A glutamate on a helix, ringed by binder side chains, was the most distinctive residue of the site on the target, a YgiT family zinc finger protein. The binder was an 84-residue helical minibinder. Structures and effects on binding alike were computed, not measured.

Target sequence: MKEQQIHWCDKCNKEVQFEEDKHFIERDETLTFKGETVTVIGAKIPVCHVCNNEITDEKLDTKIMQSAIKLWEEKTGKRFK

Starting binder: MSPEELEREVREFKAIYEELEPADRDRAIRLFLMKLMNAARSSSKSIIREIISRLEEVKREVAGFPEHPRLAEQALEMLRRMAQ

This is the structural model for those sequences.
């Protein structure tokens, strides 16, 4: 099977079904590293299909984090590793 | 998951978590815990026990934010059941 993740919704207090290509919202997401703010344009934020509360998904959230880190490294000329 | 991959994931998490402003750290720890849980489901009990050991260390290191040790402990409870 493709996914064996447990997608937990804190608001519904239960596991919810998650489909990567359906259960997200799009927005520009800001993250701040050591006082430098970067914005991931058009980030896909995983959400609970029942109540729209934000949840965690490994693939979507990895993409957001990796994008934010790349933008920060480009802006500052620094590396995390 | 191999021990080397686990060490890399922990090192990368710590680097990201330390650099993020406090308000953004919730995203980092939730993603890290999800990665460990996902890896554990396809790992030997020996590797799951290594994941538990490293996550107990991480739990102590994120104690500055009370919610983060709670999240880590929830994952530990699930991991311990997997390792039985």

That glutamate, E58, faced the binder's second helix, which ran from the target's Q4, Q5 and I6 toward D61 and M65. The binder's first helix and following loop met the target's I69, F80 and the stretch from L31 to K34. Each round was compared with the reference, the best design up to that point. All replacements were in the binder.

## Round 1: positions 21 and 31

E21→Q altered a loop residue whose backbone paired with the target's T32, and L31→Q a second-helix residue lying against the target's E58, D61 and T62. Predicted binding was greatly reduced. Q21 kept the pairing, while Q31 hydrogen-bonded to T62 but left E58. A polar amide may have been a poor substitute for leucine's packing, though the replacements were not separated.

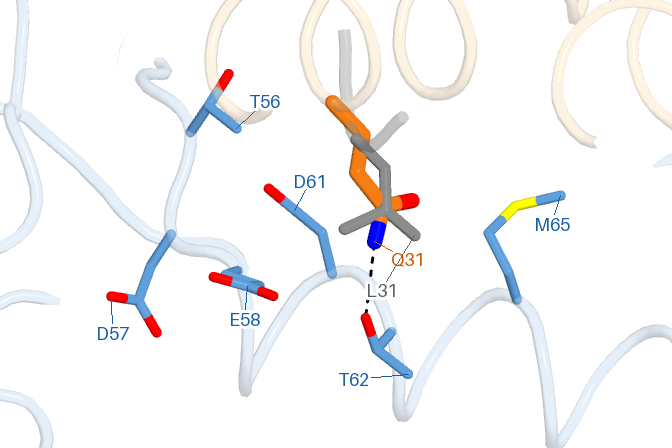
L31→Q near the target's E58, D61 and T62, with the old side chain gray, the new one orange and target residues blue. Dashes in these pictures mark polar contacts in a single prediction; only those that persist from model to model count as bonds in the text.

## Round 2: positions 37 and 74

M37→L in the second helix and Q74→R in the fourth changed residues without steady target contacts. The pair was predicted to stabilize the complex and became the reference. L37 reached the target's I6, while R74 lay against W8 and formed a salt bridge with D10. Arginine suits an aromatic ring beside an acid, but either replacement could have supplied the gain.

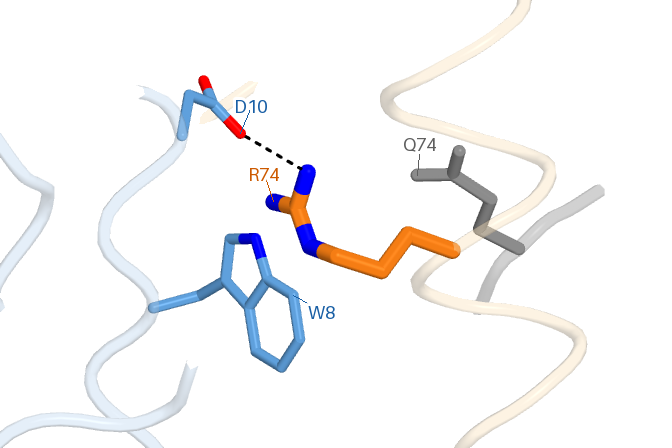
Q74→R beside the target's W8 and D10.

## Round 3: positions 31 and 38

L31→Q returned, at the leucine touching the target's E58 and D61, with N38→T, at a second-helix asparagine that touched Q5 and hydrogen-bonded to E58. The design ranked far worse. Q31 again bonded to T62, and T38 touched the target's E3 and Q5. Both had let go of E58, a plausible cause of the loss.

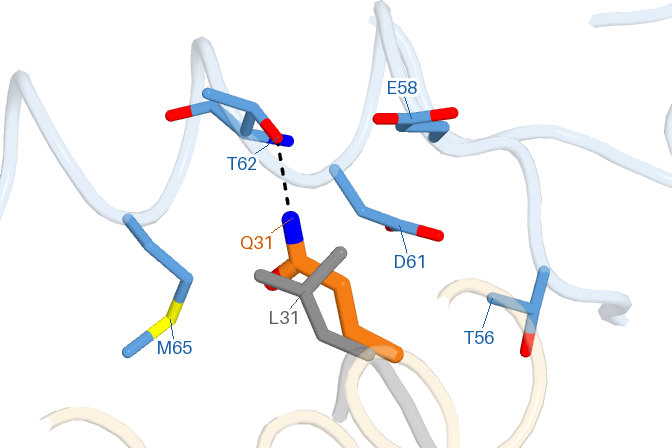
L31→Q among the target's E58, D61 and T62.

## Round 4: positions 35 and 78

K35→R changed a second-helix contact with the target's E58, and M78→I a fourth-helix contact with I6 and W8. Predicted binding was essentially unchanged, so neither was kept. R35 gained a salt bridge to E58, while I78 lost W8. The effects may have cancelled, or both may have been small.

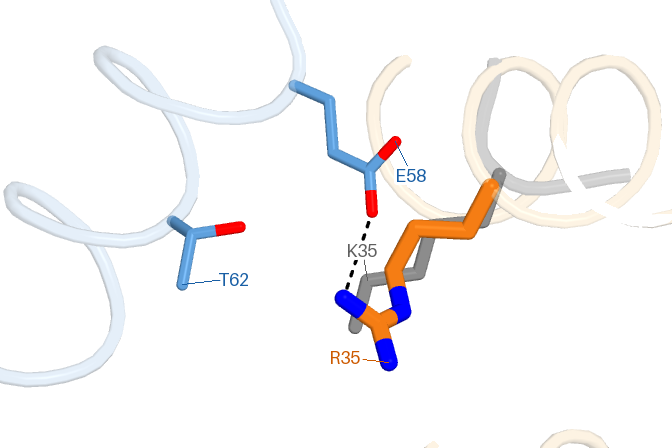
K35→R near the target's E58 and T62.

## Round 5: position 12

E12→D shortened a first-helix acid that had no steady target contact. The predicted effect was neutral, and the reference stood. D12 made no steady contact either, which probably explained the indifference.

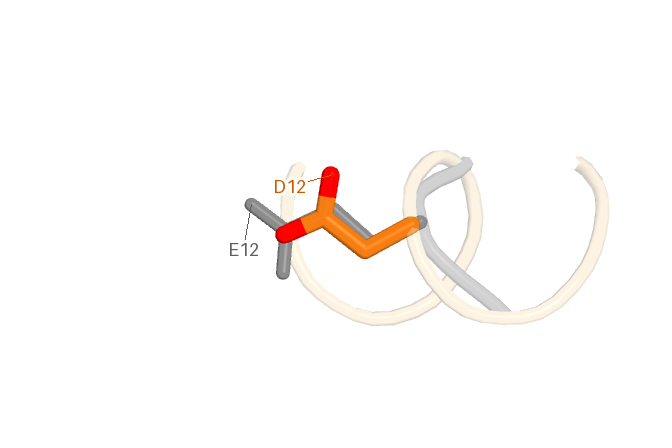
E12→D, with no target residue close enough to be drawn.

## Round 6: positions 41 and 71

R41→H replaced a second-helix residue resting on the target's Q4 and I6, and L71→A a fourth-helix residue that only grazed D10. The variant ranked about level and was set aside. H41 exchanged the packing for a hydrogen bond to Q4's backbone, and A71 had no steady contact. Neither original side chain appeared essential.

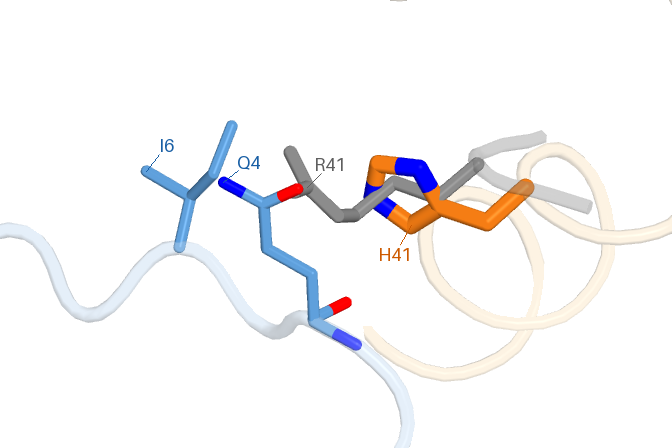
R41→H beside the target's Q4 and I6.

## Round 7: position 20

L20→A trimmed a loop leucine nestled against the target's L31 and F33. This was predicted to destabilize the complex. A20 still touched F33 but no longer reached the target's L31, suggesting that this hydrophobic patch needed a larger side chain to cover it.

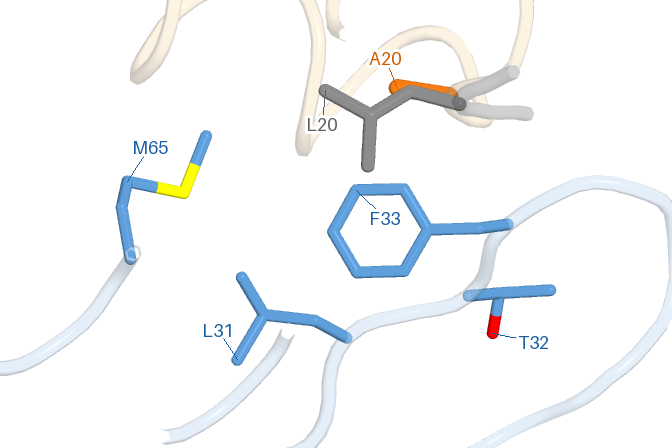
L20→A near the target's L31, T32 and F33.

## Round 8: positions 21 and 28

E21→Q revisited the residue that paired with the target's T32 and also bonded to G35's backbone, while A28→N changed a second-helix residue at the fringe of the target's M65. Predicted binding held steady, and the reference stayed. Q21 lost the G35 bond but kept the pairing, and N28 remained marginal. This tolerance pointed to L31→Q as the likelier cause of the drop in round 1.

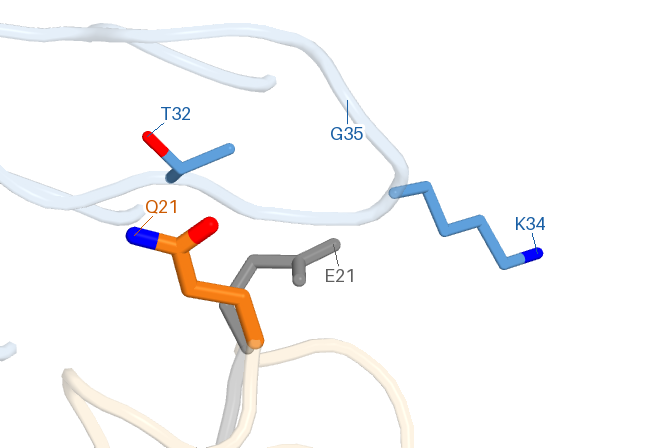
E21→Q beside the target's T32, K34 and G35.

## Round 9: position 38

N38→G removed the side chain that touched the target's Q5 and hydrogen-bonded to E58. The predicted effect was strongly negative. G38 lost both partners and merely brushed Q4. Glycine's tendency to loosen helices may have added to the cost.

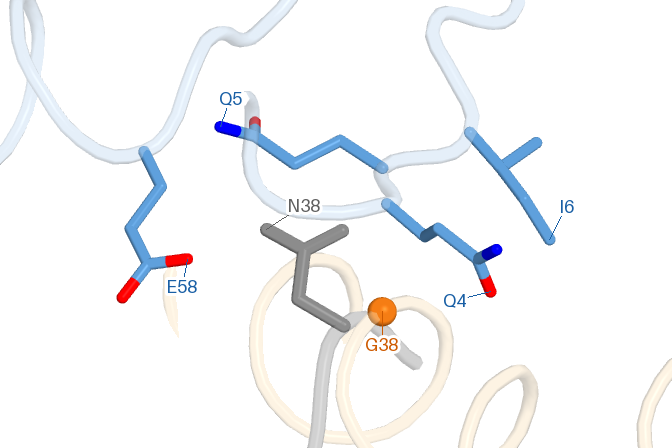
N38→G near the target's Q4, Q5 and E58.

## Round 10: position 38

N38→S put a small hydroxyl side chain at the same contact with the target's Q5 and E58. It ranked worse, though by less than glycine had. S38 retained Q5 but made no bond to E58. Asparagine seemed to have the reach needed to engage both.

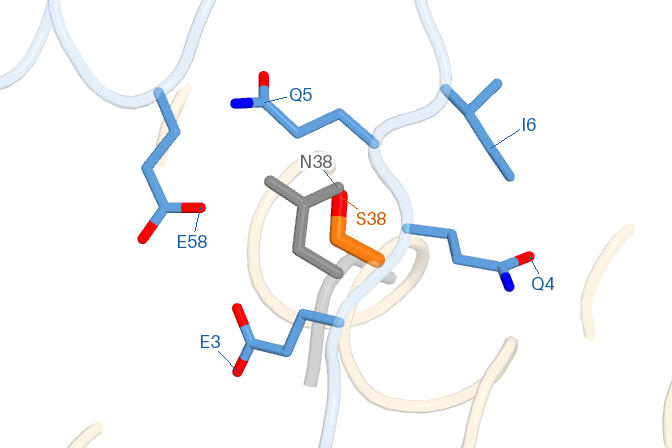
N38→S near the target's Q5 and E58.

## Round 11: positions 15 and 34

A15→T changed a first-helix residue just short of the target's F80 and K81, and M34→Q a second-helix residue lying on I6, T56 and E58. Predicted binding improved, and both entered the reference. T15 settled against F80. Q34 kept T56 and E58 and hydrogen-bonded to I6's backbone, while the binder's N38 gained a bond to Q5. An amide can satisfy exposed backbone as methionine cannot, although the gain belonged to the pair.

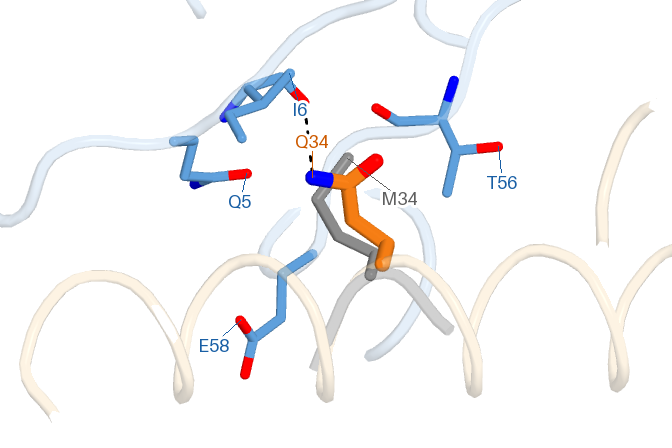
M34→Q among the target's Q5, I6, T56 and E58.

## Round 12: positions 16 and 30

I16→M altered a first-helix contact with the target's M65, I69 and F80, and R30→E reversed a second-helix charge paired with D10. Together they reduced predicted binding. M16 added F33, and E30 bonded to T56, but the D10 salt bridge vanished. An acid near D10 may have been unfavorable, or methionine may have disturbed nearby packing, since the binder's L20 lost the target's L31.

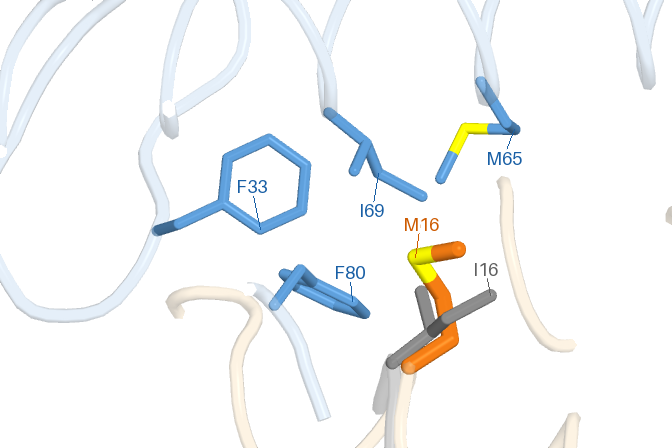
I16→M among the target's F33, M65, I69 and F80.

## Round 13: positions 24 and 41

D24→F replaced a second-helix acid that touched the target's L31 and bonded to T32's backbone, and R41→K changed the contact with Q4 and I6. The result ranked far worse. K41 kept those neighbors and bonded to Q4's backbone. F24 reached M65 but lost the T32 bond, and the binder's I16 came away from M65 and I69. As position 41 had tolerated histidine, the bulky ring was the likelier cause.

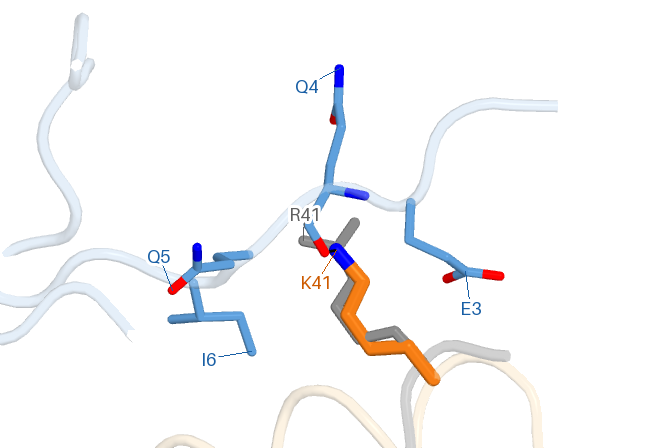
R41→K beside the target's Q4 and I6.

## Round 14: position 31

L31→F enlarged the binder residue seated against the target's E58, D61 and T62. It was predicted to destabilize the complex severely. F31 kept these contacts and added M65, but the binder's Q34 lost E58. Taken with the glutamine variants, this suggested that the spot needed leucine's size and shape as well as its hydrophobicity.

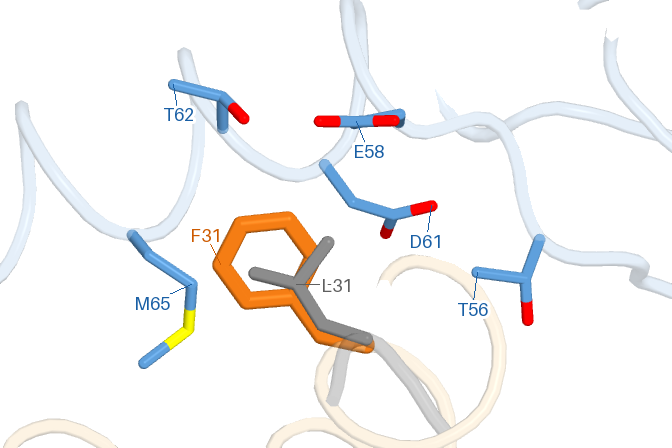
L31→F among the target's E58, D61, T62 and M65.

## Round 15: positions 20 and 77

L20→G stripped the side chain lying on the target's L31 and F33, while E77→Q changed a fourth-helix residue with no steady contact. The predicted effect was negative. Q77 stayed clear of the target, G20 only skimmed T32, and the binder's E19 lost its backbone pairing with K34. The loop had probably lost its hydrophobic anchor.

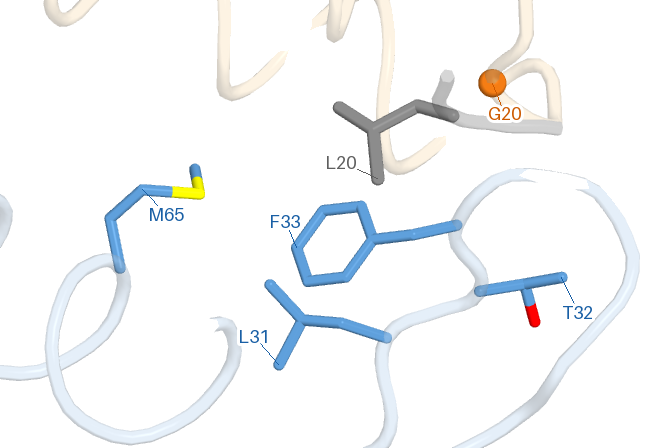
L20→G near the target's L31, T32 and F33.

## Round 16: positions 20 and 34

L20→A, at the contact with the target's L31 and F33, came with Q34→R, at the residue bonded to I6's backbone and touching T56 and E58. Predicted binding fell sharply. A20 again retained only F33. R34 kept glutamine's contacts, but the binder's N38 lost its bond to Q5. The drop exceeded that in round 7, so arginine may have crowded its neighbors, although the references differed.

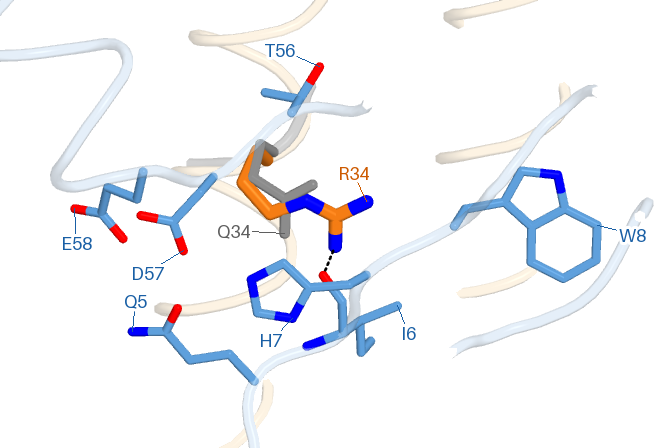
Q34→R among the target's Q5, I6, T56 and E58.

## Round 17: positions 16 and 20

I16→K put a charge where isoleucine met the target's M65, I69 and F80, and L20→A shortened the contact with the target's L31 and F33. The design ranked far worse. Its placement on the target was too uncertain for contacts to be read. Weakening neighboring hydrophobic anchors together plausibly undid this end of the interface.

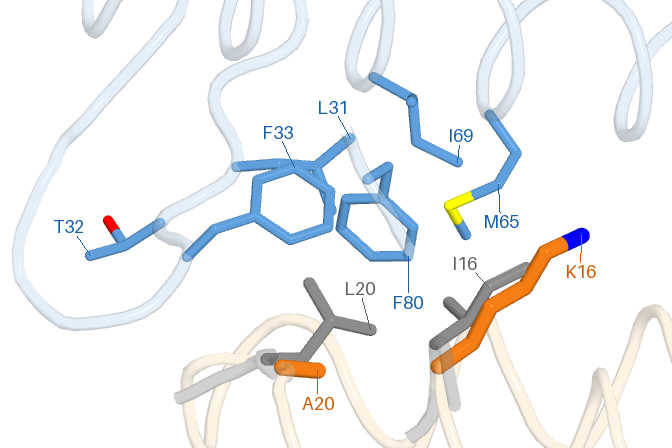
L20→A and I16→K laid onto the earlier design's pose, near the target's L31, F33, M65, I69 and F80.

## Round 18: position 19

E19→A changed a first-helix residue that touched the target's F80 and held K34 through both backbone pairing and a salt bridge. Predicted binding improved, making this the reference. A19 kept the pairing and packing without the salt bridge. The contacts did not explain the gain, though alanine's preference for helices might have contributed.

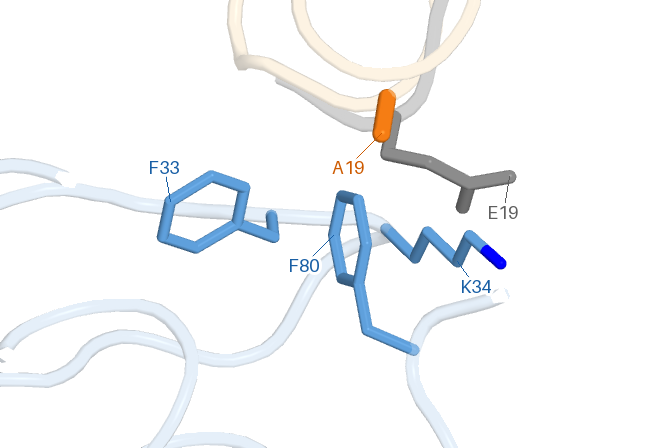
E19→A near the target's F33, K34 and F80.

## The final design

The round 18 design was the best overall, carrying A15→T, E19→A, M34→Q, M37→L and Q74→R. It ranked far better than the start, and its interface was predicted with confidence.

Final binder: MSPEELEREVREFKTIYEALEPADRDRAIRLFLQKLLNAARSSSKSIIREIISRLEEVKREVAGFPEHPRLAERALEMLRRMAQ

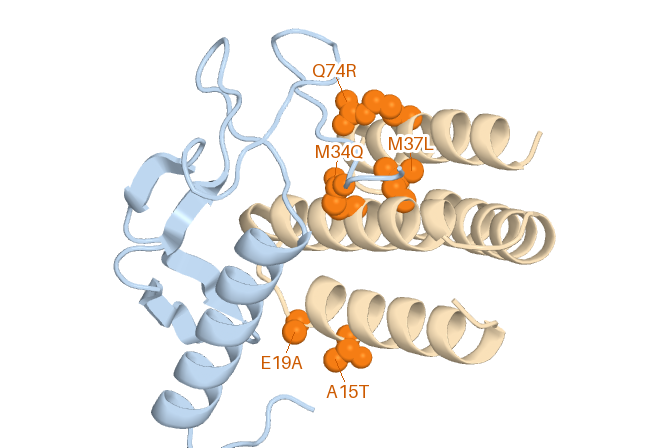
The final complex, with the target pale blue, the binder pale orange and side chains that differ from the start as orange spheres.

## What the target wanted

The predictions favored leucine at binder position 31, against the target's E58, D61 and T62, and asparagine at 38, bonded to Q5 and E58. They also favored hydrophobic side chains at 16 and 20, isoleucine and leucine, covering the target's L31, F33, M65, I69 and F80. Binder positions 19 and 21 paired with the target's K34 and T32 through the backbone and did not need their charges.

With less certainty, since they were changed only in pairs, the predictions favored binder Q34 and D24 for bonds to the target's backbone, R30 and R74 toward the target's D10 and W8, and T15 and L37. The binder's R27 bridged to the target's E29 and D61 but was never varied.

The predictions argued against shrinking binder positions 20 or 38 and against glutamine or phenylalanine at 31. More tentatively, they disfavored lysine at 16, a ring at 24, an acid at 30 and arginine at 34. An added contact alone was no assurance of better predicted binding.